Designing a Minibinder for a Winged Helix Protein

The target is a bacterial protein containing a winged helix DNA-binding domain. Its site combines a largely hydrophobic helical surface with a loop rich in glutamates.

Target sequence: MFKELNPILHSQLRLAIMSILLTVEEAEFVYLKEKTQSTAGNLSVQLDKLSEAGYIEVEKSFVGKRPRTACRITAGGRKAMEEYVETLKEYLSGL

The 94-residue binder meets this site with two helices and their connecting loop.

Starting sequence: EEEEEEEEEEKEIIKFLIDILATFITAFQAVVSAGIDAIAGGKNKGVRFYGSSSDDDDTVRKIFSIFKFFFNFLVYSLRNLITKIIRIRRRRRQ

Here is the predicted structure of the unmutated complex.
């Protein structure tokens, strides 16, 4: 029986978001939207799910009068991605 | 009867592998795009890369490690998928 993959991470958009945040120090909403080619509404929902899980920190601020949303992966998010990858490696070894 | 159960299990494994491959391809494309931005030294488009003076090797190593994992996973999964397709076709001919 397969070990169940983390359902928060086993998502095309959420996995892409976390993968980007692993490779950069910080990414704004607009950057993530461009790289994932998602809609603003969908991306916002997925970021909320990742934040609720404790995998990212979301910082909302202003640059002048313009709102700015910036995201960073947390230590918990890094650990969750590592566990996700290890689960996949175990699956591949059992094949 | 026993062969039918084995074939159904193989089909479910193939569907699972395809789902994993589709999920990882999307993440891989996003990581490659971010890596191109880092290498090209492009304009800051709402992203901050790890500091160049402190750990350029660490950032490159992290990107390479993720890329190496995705590549190995794709190769392994494709080999398993191809093997199962060949076995299914042989059964149909016999």
């Amino acid at each position: 029986m397969f070990k169940e993959l983390n359902p928060i991470l086993h998502s095309q958009l959420r996995l892409a978001i976390m993968s980007i945040l692993l490779t950069v120090e910080e990414a704004e909403f607009v950057y993530l939207k461009e790289k994932t080619q998602s809609t603003a509404g969908n991306l916002s929902v997925q970021l909320d799910k990742l934040s609720e899980a404790g995998y990212i920190e979301v910082e909302k601020s202003f640059v002048g009068k313009r709102p700015r949303t910036a995201c960073r992966i947390t230590a918990g998010g890094r650990k969750a991605m590592e566990e996700y990858v290890e689960t996949l490696k175990e699956y591949l070894s059992g094949l | 009867e026993e062969e039918e159960e084995e074939e159904e299990e193989e089909k479910e494994i193939i569907k699972f592998l395809i789902d994993i491959l589709a999920t990882f391809i999307t993440a891989f494309q996003a990581v490659v795009s971010a890596g191109i931005d880092a290498i090209a030294g492009g304009k800051n488009k709402g992203v901050r890369f790890y500091g160049s003076s402190s750990d350029d090797d660490d950032t490159v190593r992290k990107i390479f490690s993720i890329f190496k994992f995705f590549f190995n996973f794709l190769v392994y999964s494709l080999r398993n998928l191809i093997t199962k397709i060949i076995r299914i076709r042989r059964r149909r001919r016999q």

Every structure and effect described here comes from computational prediction, not measurement. Swapped residues belong to the binder, and the partners they touch belong to the target. Each design is compared with the parent, the best design so far, and its swaps carry forward only if it becomes the new parent.

1. Problem: Alanine 34 to valine, asparagine 72 to aspartate and phenylalanine 73 to glutamate alter both helices. Ala34 grazes target Thr23 and Tyr31, Asn72 has no lasting partner, and Phe73 rests on Leu92. Might this design bind more poorly? Solution: No, it is predicted to bind better and becomes the parent. Val34 nestles against target Ile20 and Tyr31, perhaps outweighing the packing that Glu73 gives up.

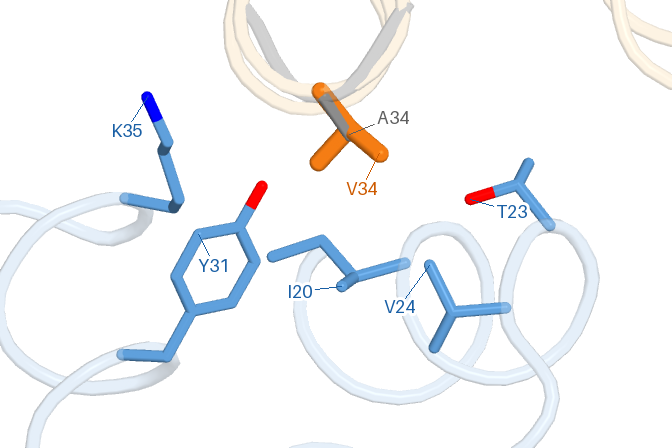
Alanine 34 to valine, with the old side chain gray, the new one orange, and target residues including Ile20 and Tyr31 blue. Only one of the repeated predictions is pictured each time, with dashes for its possible hydrogen bonds; some don't hold up in repeat predictions, and the text doesn't count them.

2. Problem: In the helices, binder Thr23 touches Leu15 and Phe67 touches Ser19. Do threonine 23 to asparagine and phenylalanine 67 to leucine destabilize the association? Solution: No, the modelled association is more stable, giving a new parent. Leu67 has no regular partner, but Asn23 hydrogen-bonds to the Gln12 backbone and binder Thr26 also bonds to Gln12. This polar pairing may explain the gain.

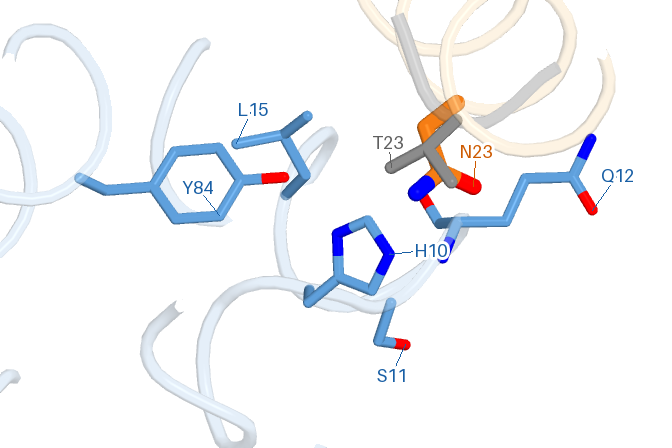
Threonine 23 to asparagine, near target Gln12 and Leu15.

3. Problem: In the first helix, Asn23 bonds to Gln12 and Ala30 touches target Ile20. What do asparagine 23 to aspartate and alanine 30 to valine do to binding? Solution: Predicted binding holds steady. Asp23 loses the backbone bond, while Val30 reaches Lys35 and binder Glu73 forms a salt bridge with Lys89, possibly compensating.

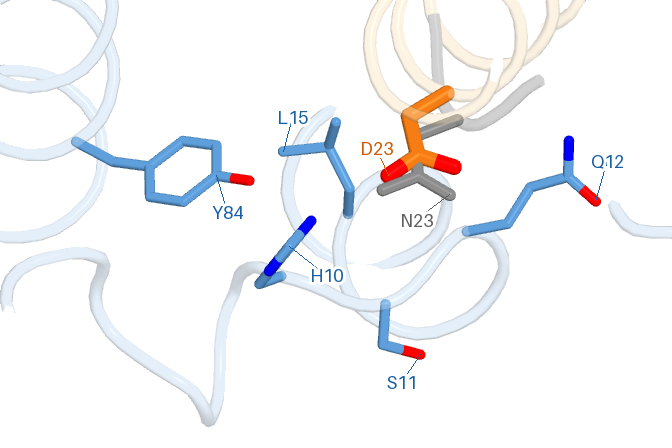
Asparagine 23 to aspartate, near target His10 and Gln12.

4. Problem: Consider valine 47 to serine, tyrosine 50 to valine and tyrosine 76 to asparagine. In the loop, Val47 touches Val24 and Tyr31, while Tyr50 covers target Thr23 through Glu25 and bonds to Arg78 and the Val24 backbone. Helical Tyr76 bonds to Leu92. Worth it? Solution: Probably not; binding is predicted to fall. All three replacements only skim the target, and binder Arg48 loses its backbone bonds, suggesting a loosened loop.

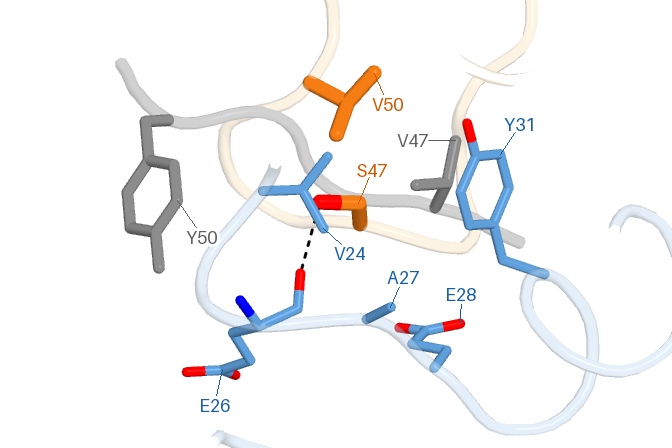
Tyrosine 50 to valine and valine 47 to serine near target Val24 and Tyr31, with the old binder overlaid on the new pose.

5. Problem: Binder Ile13 meets Leu95, Phe16 meets Leu5 and Tyr91, and the loop's Phe49 meets Val24. Do isoleucine 13 to valine, phenylalanine 16 to methionine and phenylalanine 49 to tyrosine reduce the binder's hold? Solution: No, the computed hold is about the same. Of these partners only Leu5 is lost, probably because each swap keeps a hydrophobic surface.

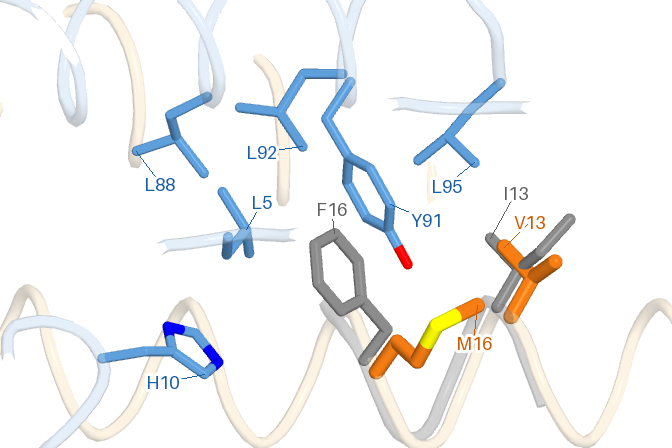
Phenylalanine 16 to methionine and isoleucine 13 to valine, near target Leu5, Tyr91 and Leu95.

6. Problem: Take alanine 30 to tyrosine, glycine 46 to arginine and glycine 51 to asparagine. Ala30 touches target Ile20; in the loop, Gly46 shares a backbone bond with Glu28 and Gly51 is unengaged. Might binding suffer? Solution: Yes, poorer binding is expected, although Arg46 adds a salt bridge to Glu28. Tyr30 reaches Ala16 and Thr36, while binder Phe24 and Ser33 lose packing, so the bulky ring may disturb the helix's fit.

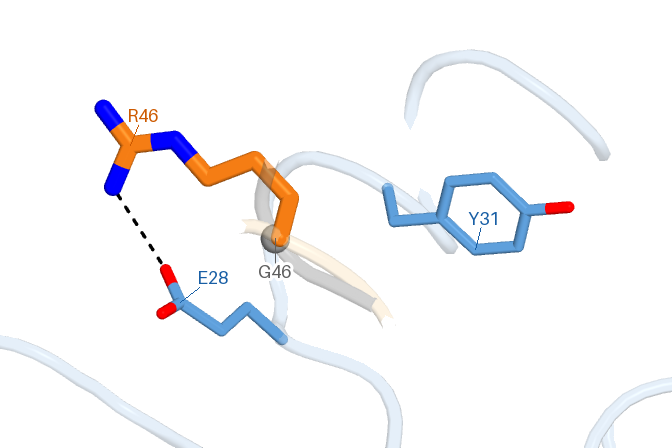
Glycine 46 to arginine, near target Glu28 and Tyr31.

7. Problem: Binder Ile20 rests on Leu88, Ala22 grazes Gln12, and Tyr50 lies along Val24 and its neighbors. Do isoleucine 20 to phenylalanine, alanine 22 to glycine and tyrosine 50 to alanine make the association less stable? Solution: Yes, predicted stability drops. Phe20 additionally reaches Leu92, but Ala50 merely brushes Glu25. Losing the tyrosine's packing and bonds is a plausible cause, and glycine may also weaken the helix.

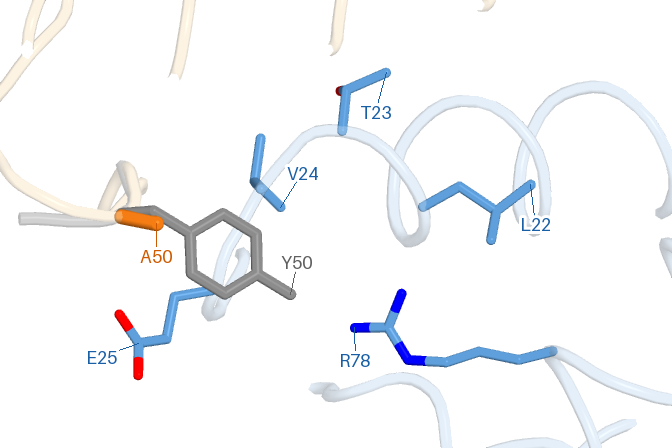
Tyrosine 50 to alanine, near target Val24, Glu25 and Arg78.

8. Problem: In the loop, Asn44 is unengaged, while Arg48 makes backbone bonds with Glu25 and Glu26 and a salt bridge with the latter. Helical Phe70 touches Ser19. What do asparagine 44 to glutamate, arginine 48 to lysine and phenylalanine 70 to valine do to binding? Solution: Nothing notable is predicted. Lys48 keeps the backbone bonds and pairs with Glu25, apparently an adequate substitute. Val70 settles against Val85 and Leu88.

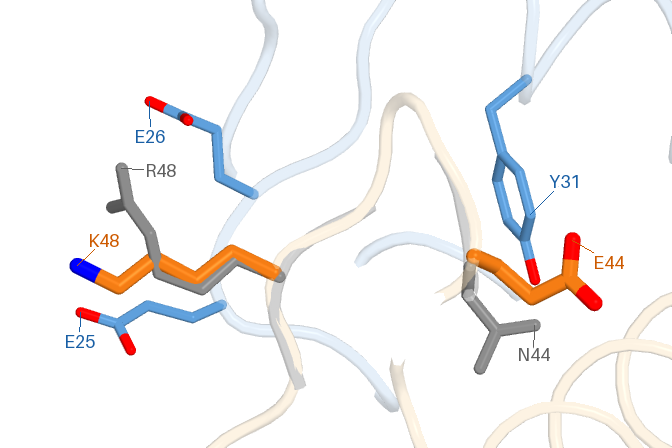
Arginine 48 to lysine and asparagine 44 to glutamate, near target Glu25, Glu26 and Tyr31.

9. Problem: Phe16 contacts Leu5 and Tyr91, Tyr50 bonds to Val24 and Arg78, and Phe70 contacts Ser19. Are phenylalanine 16 to glutamate, tyrosine 50 to lysine and phenylalanine 70 to valine worth making? Solution: Probably, yes; a gain is predicted, and this becomes the parent. Glu16, with binder Leu17 and Ile20, now meets target Phe2. Lys50 lies along Val24 and Glu25 and bonds to the Leu22 backbone. Its length may preserve what valine and alanine cannot, though no swap is isolated.

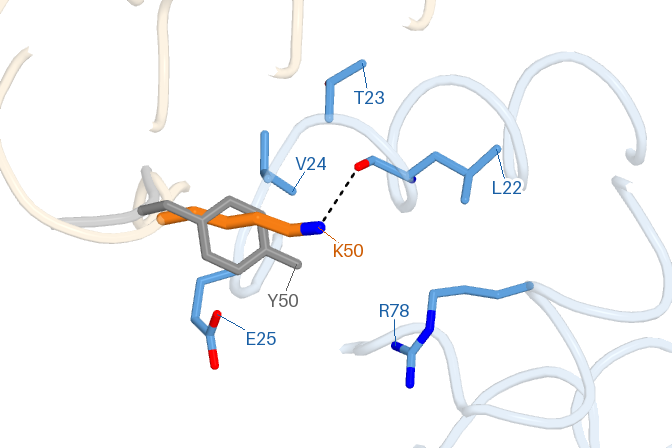
Tyrosine 50 to lysine, near target Leu22, Val24 and Glu25.

10. Problem: Helical Ser33 hydrogen-bonds to Lys35, Arg48 pairs with Glu26, and Phe49 covers Val24. Do serine 33 to aspartate, arginine 48 to lysine and phenylalanine 49 to asparagine loosen the hold? Solution: Yes, the predicted hold is greatly reduced. That hydrogen bond and salt bridge disappear, and Asn49 scarcely reaches Val24. Since design 8 tolerates Lys48, suspicion falls on the other swaps.

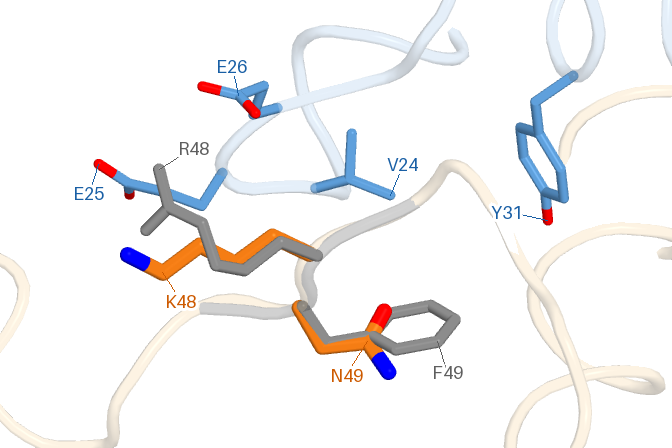
Arginine 48 to lysine and phenylalanine 49 to asparagine, near target Val24, Glu25 and Glu26.

11. Problem: Isoleucine 25 to arginine and leucine 78 to isoleucine change helical positions without lasting target contacts. Might this design bind more poorly? Solution: No, better binding is expected, and it becomes the parent. Neither new residue engages the target, so contacts do not explain the gain.

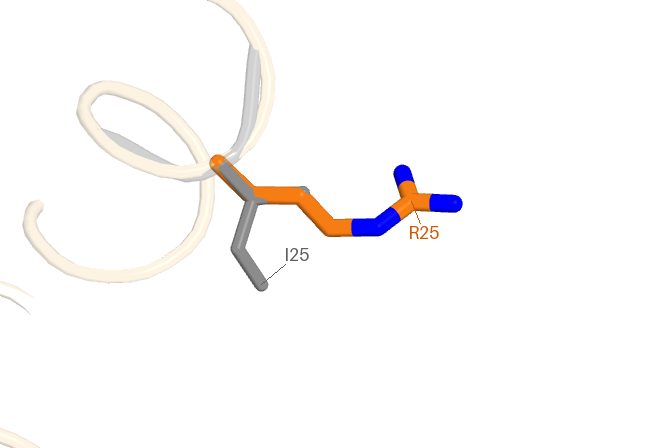
Isoleucine 25 to arginine, with no target residue near enough to draw.

12. Problem: Val34 touches target Ile20 and Tyr31, Phe49 covers Val24, and Ser77 in the second helix brushes Leu92 and Leu95. Do valine 34 to tyrosine, phenylalanine 49 to asparagine and serine 77 to tyrosine destabilize the association? Solution: Yes, the modelled association is far less stable. Tyr34 reaches Ala16, Lys35 and Thr36, Tyr77 meets Leu95, and the binder shifts. Asn49 again hardly meets Val24, so both added bulk and lost loop packing may contribute.

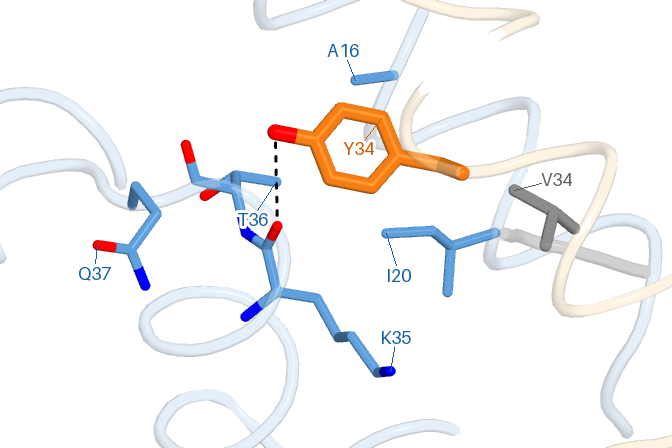
Valine 34 to tyrosine near target Ala16, Ile20 and Lys35, with the old binder overlaid on the new pose.

13. Problem: In the second helix, Thr59 touches target Thr23, while Asp56 and Lys84 lack regular partners. What do aspartate 56 to alanine, threonine 59 to alanine and lysine 84 to arginine do to binding? Solution: They strengthen predicted binding and are carried forward. Ala59 keeps its contact and Arg84 bonds to the Leu95 backbone. That bond and alanine's preference for helices may both help.

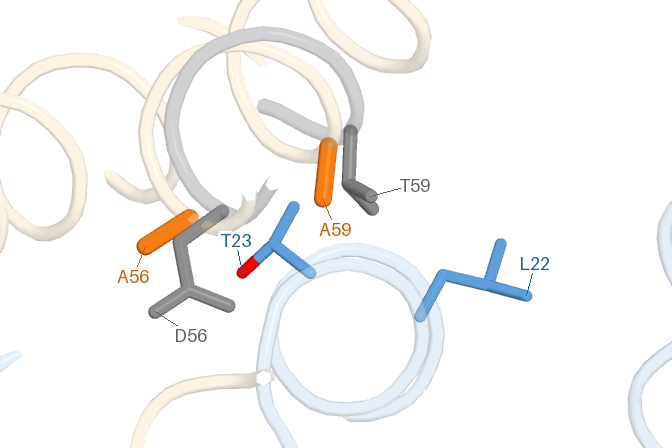
Threonine 59 to alanine and aspartate 56 to alanine, with target Leu22 and Thr23.

14. Problem: Asn23 touches Gln12, Gly46 bonds to Glu28, and Leu74 rests on Leu92. Are asparagine 23 to aspartate, glycine 46 to alanine and leucine 74 to isoleucine worthwhile? Solution: Not for binding; no real change is expected. All keep their partners, and Asp23's bond to the Gln12 backbone and Ala46's extra packing apparently add little.

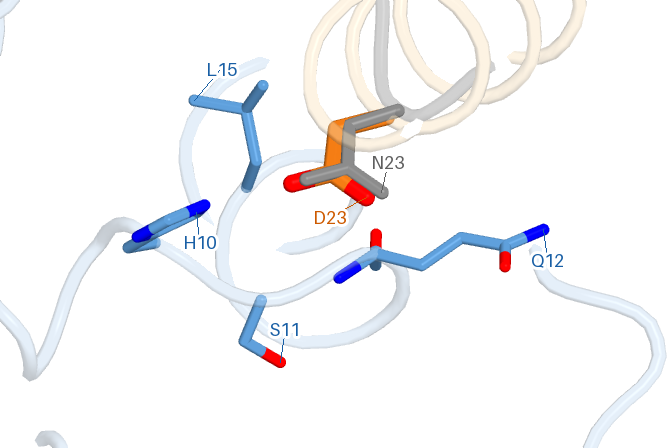
Asparagine 23 to aspartate, near target Gln12 and Leu15.

15. Problem: Binder Ile20 sits among Phe2, His10 and Leu88, Val47 touches Val24 and Tyr31, and Phe69 leans on Lys89. Do isoleucine 20 to valine, valine 47 to threonine and phenylalanine 69 to leucine reduce the hold? Solution: Yes, the predicted hold weakens sharply. The binder cannot be placed reliably, so its contacts are unknown. Trimming two hydrophobic side chains and making another polar may remove too much packing.

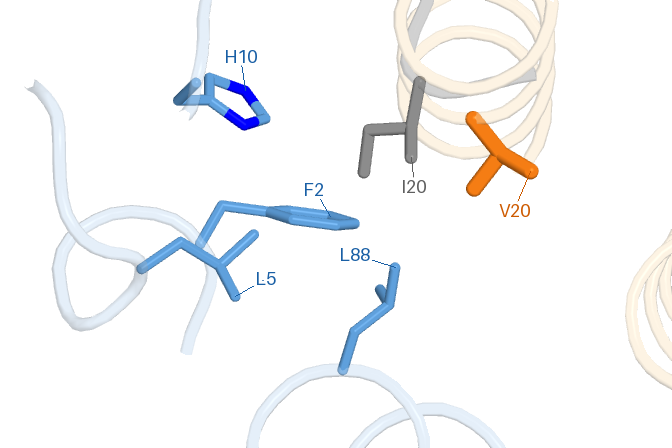
Isoleucine 20 to valine near target Phe2, His10 and Leu88, with the variant overlaid on the parent's pose.

16. Problem: Take aspartate 19 to glutamate, lysine 45 to proline and arginine 48 to lysine. Helical Asp19 is unengaged, Lys45 touches Tyr31, and Arg48 pairs with Glu26 near target Arg72. Might binding suffer? Solution: No, similar binding is expected. Pro45 only grazes Tyr31 and Lys48 lacks the salt bridge, but its backbone bonds persist, suggesting that they matter more.

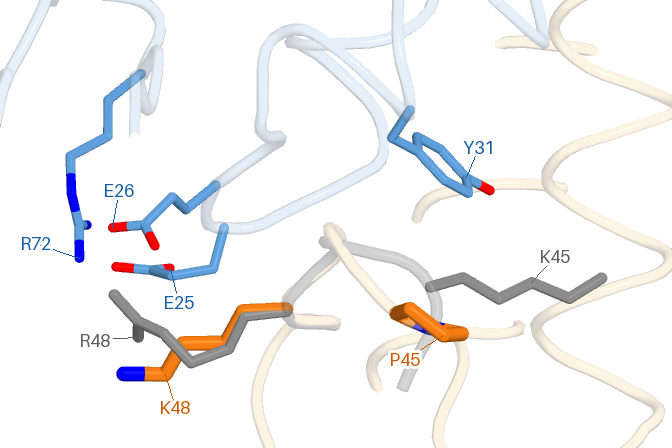
Arginine 48 to lysine and lysine 45 to proline, near target Glu26, Tyr31 and Arg72.

17. Problem: Val47 and Phe49 both press on Val24, and Val47 also meets Tyr31. Do valine 47 to threonine and phenylalanine 49 to leucine make the association less stable? Solution: Yes, computed stability falls steeply, and no trustworthy bound arrangement emerges. Threonine is shared with design 15, hinting that a hydroxyl suits this hydrophobic patch poorly, though losing the ring may also hurt.

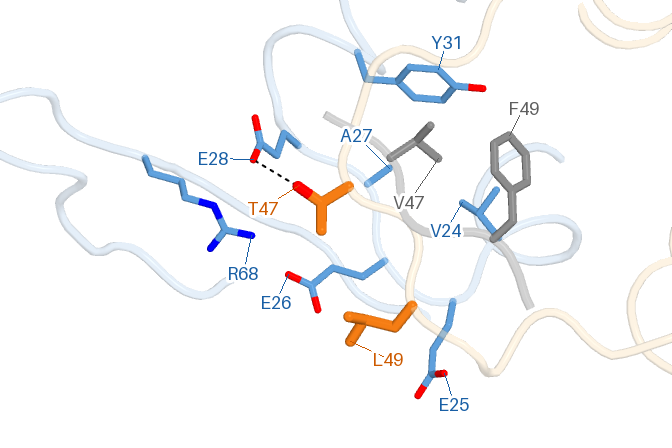
Valine 47 to threonine and phenylalanine 49 to leucine, with target Val24 and Tyr31.

18. Problem: In the second helix, Val60 and Ile63 touch target Thr23, and Ile63 also meets Leu22. Are valine 60 to isoleucine and isoleucine 63 to threonine worth making? Solution: Not for binding, which is predicted to stay level. Both keep their partners, suggesting a tolerant patch, although binder Lys50 loses its bond to Leu22.

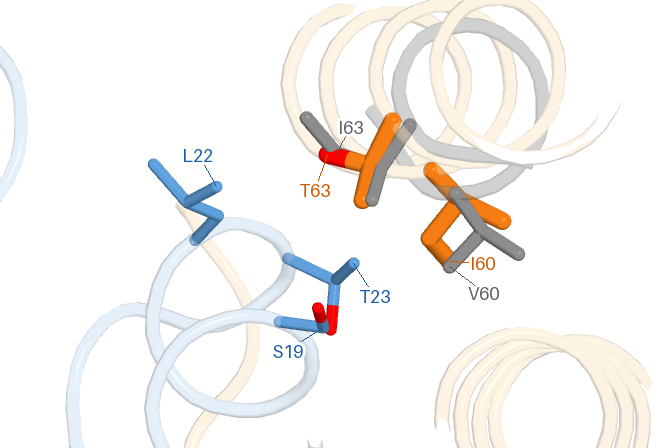
Isoleucine 63 to threonine and valine 60 to isoleucine, near target Leu22 and Thr23.

The best overall is design 13, which also carries the swaps of designs 1, 2, 9 and 11. It is predicted to bind far better than the start, with a confidently modelled interface.

Final sequence: EEEEEEEEEEKEIIKELIDILANFRTAFQAVVSVGIDAIAGGKNKGVRFKGSSSDADDAVRKIFSILKFVFDELVYSIRNLITRIIRIRRRRRQ

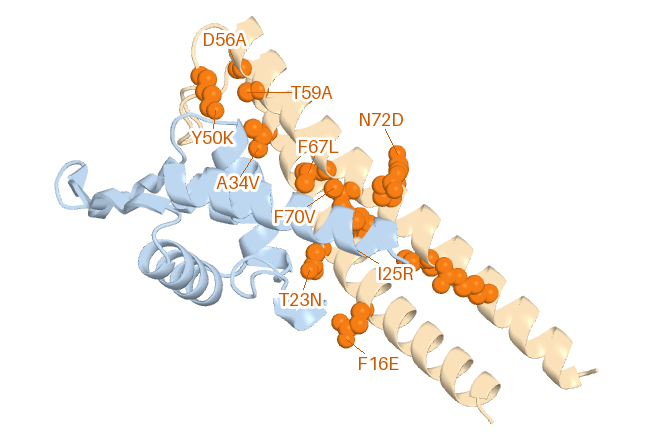
The final complex, with the target pale blue, the binder pale orange, and side chains that differ from the start as orange spheres.

The predictions favor a binder loop whose backbone, at positions 46 and 48, pairs with target Glu25, Glu26 and Glu28. Around target Val24, they favor valine at 47, an aromatic ring at 49 and a long side chain at 50, while either arginine or lysine serves at 48.

Along the first helix, the favored design places hydrophobic residues at 17, 20 and 24 against the target surface around Phe2 and Leu88. It offers polar groups at 23 and 26 to Gln12, serine at 33 and aspartate at 37 to Lys35, and compact residues at 30 and 34 to target Ile20. The second helix appears more forgiving.

Because the swaps come in groups, these preferences are inferences. With that caution, the predictions argue against polar residues at binder position 47, losing the ring at 49, short side chains at 50, and bulky rings at 30 or 34.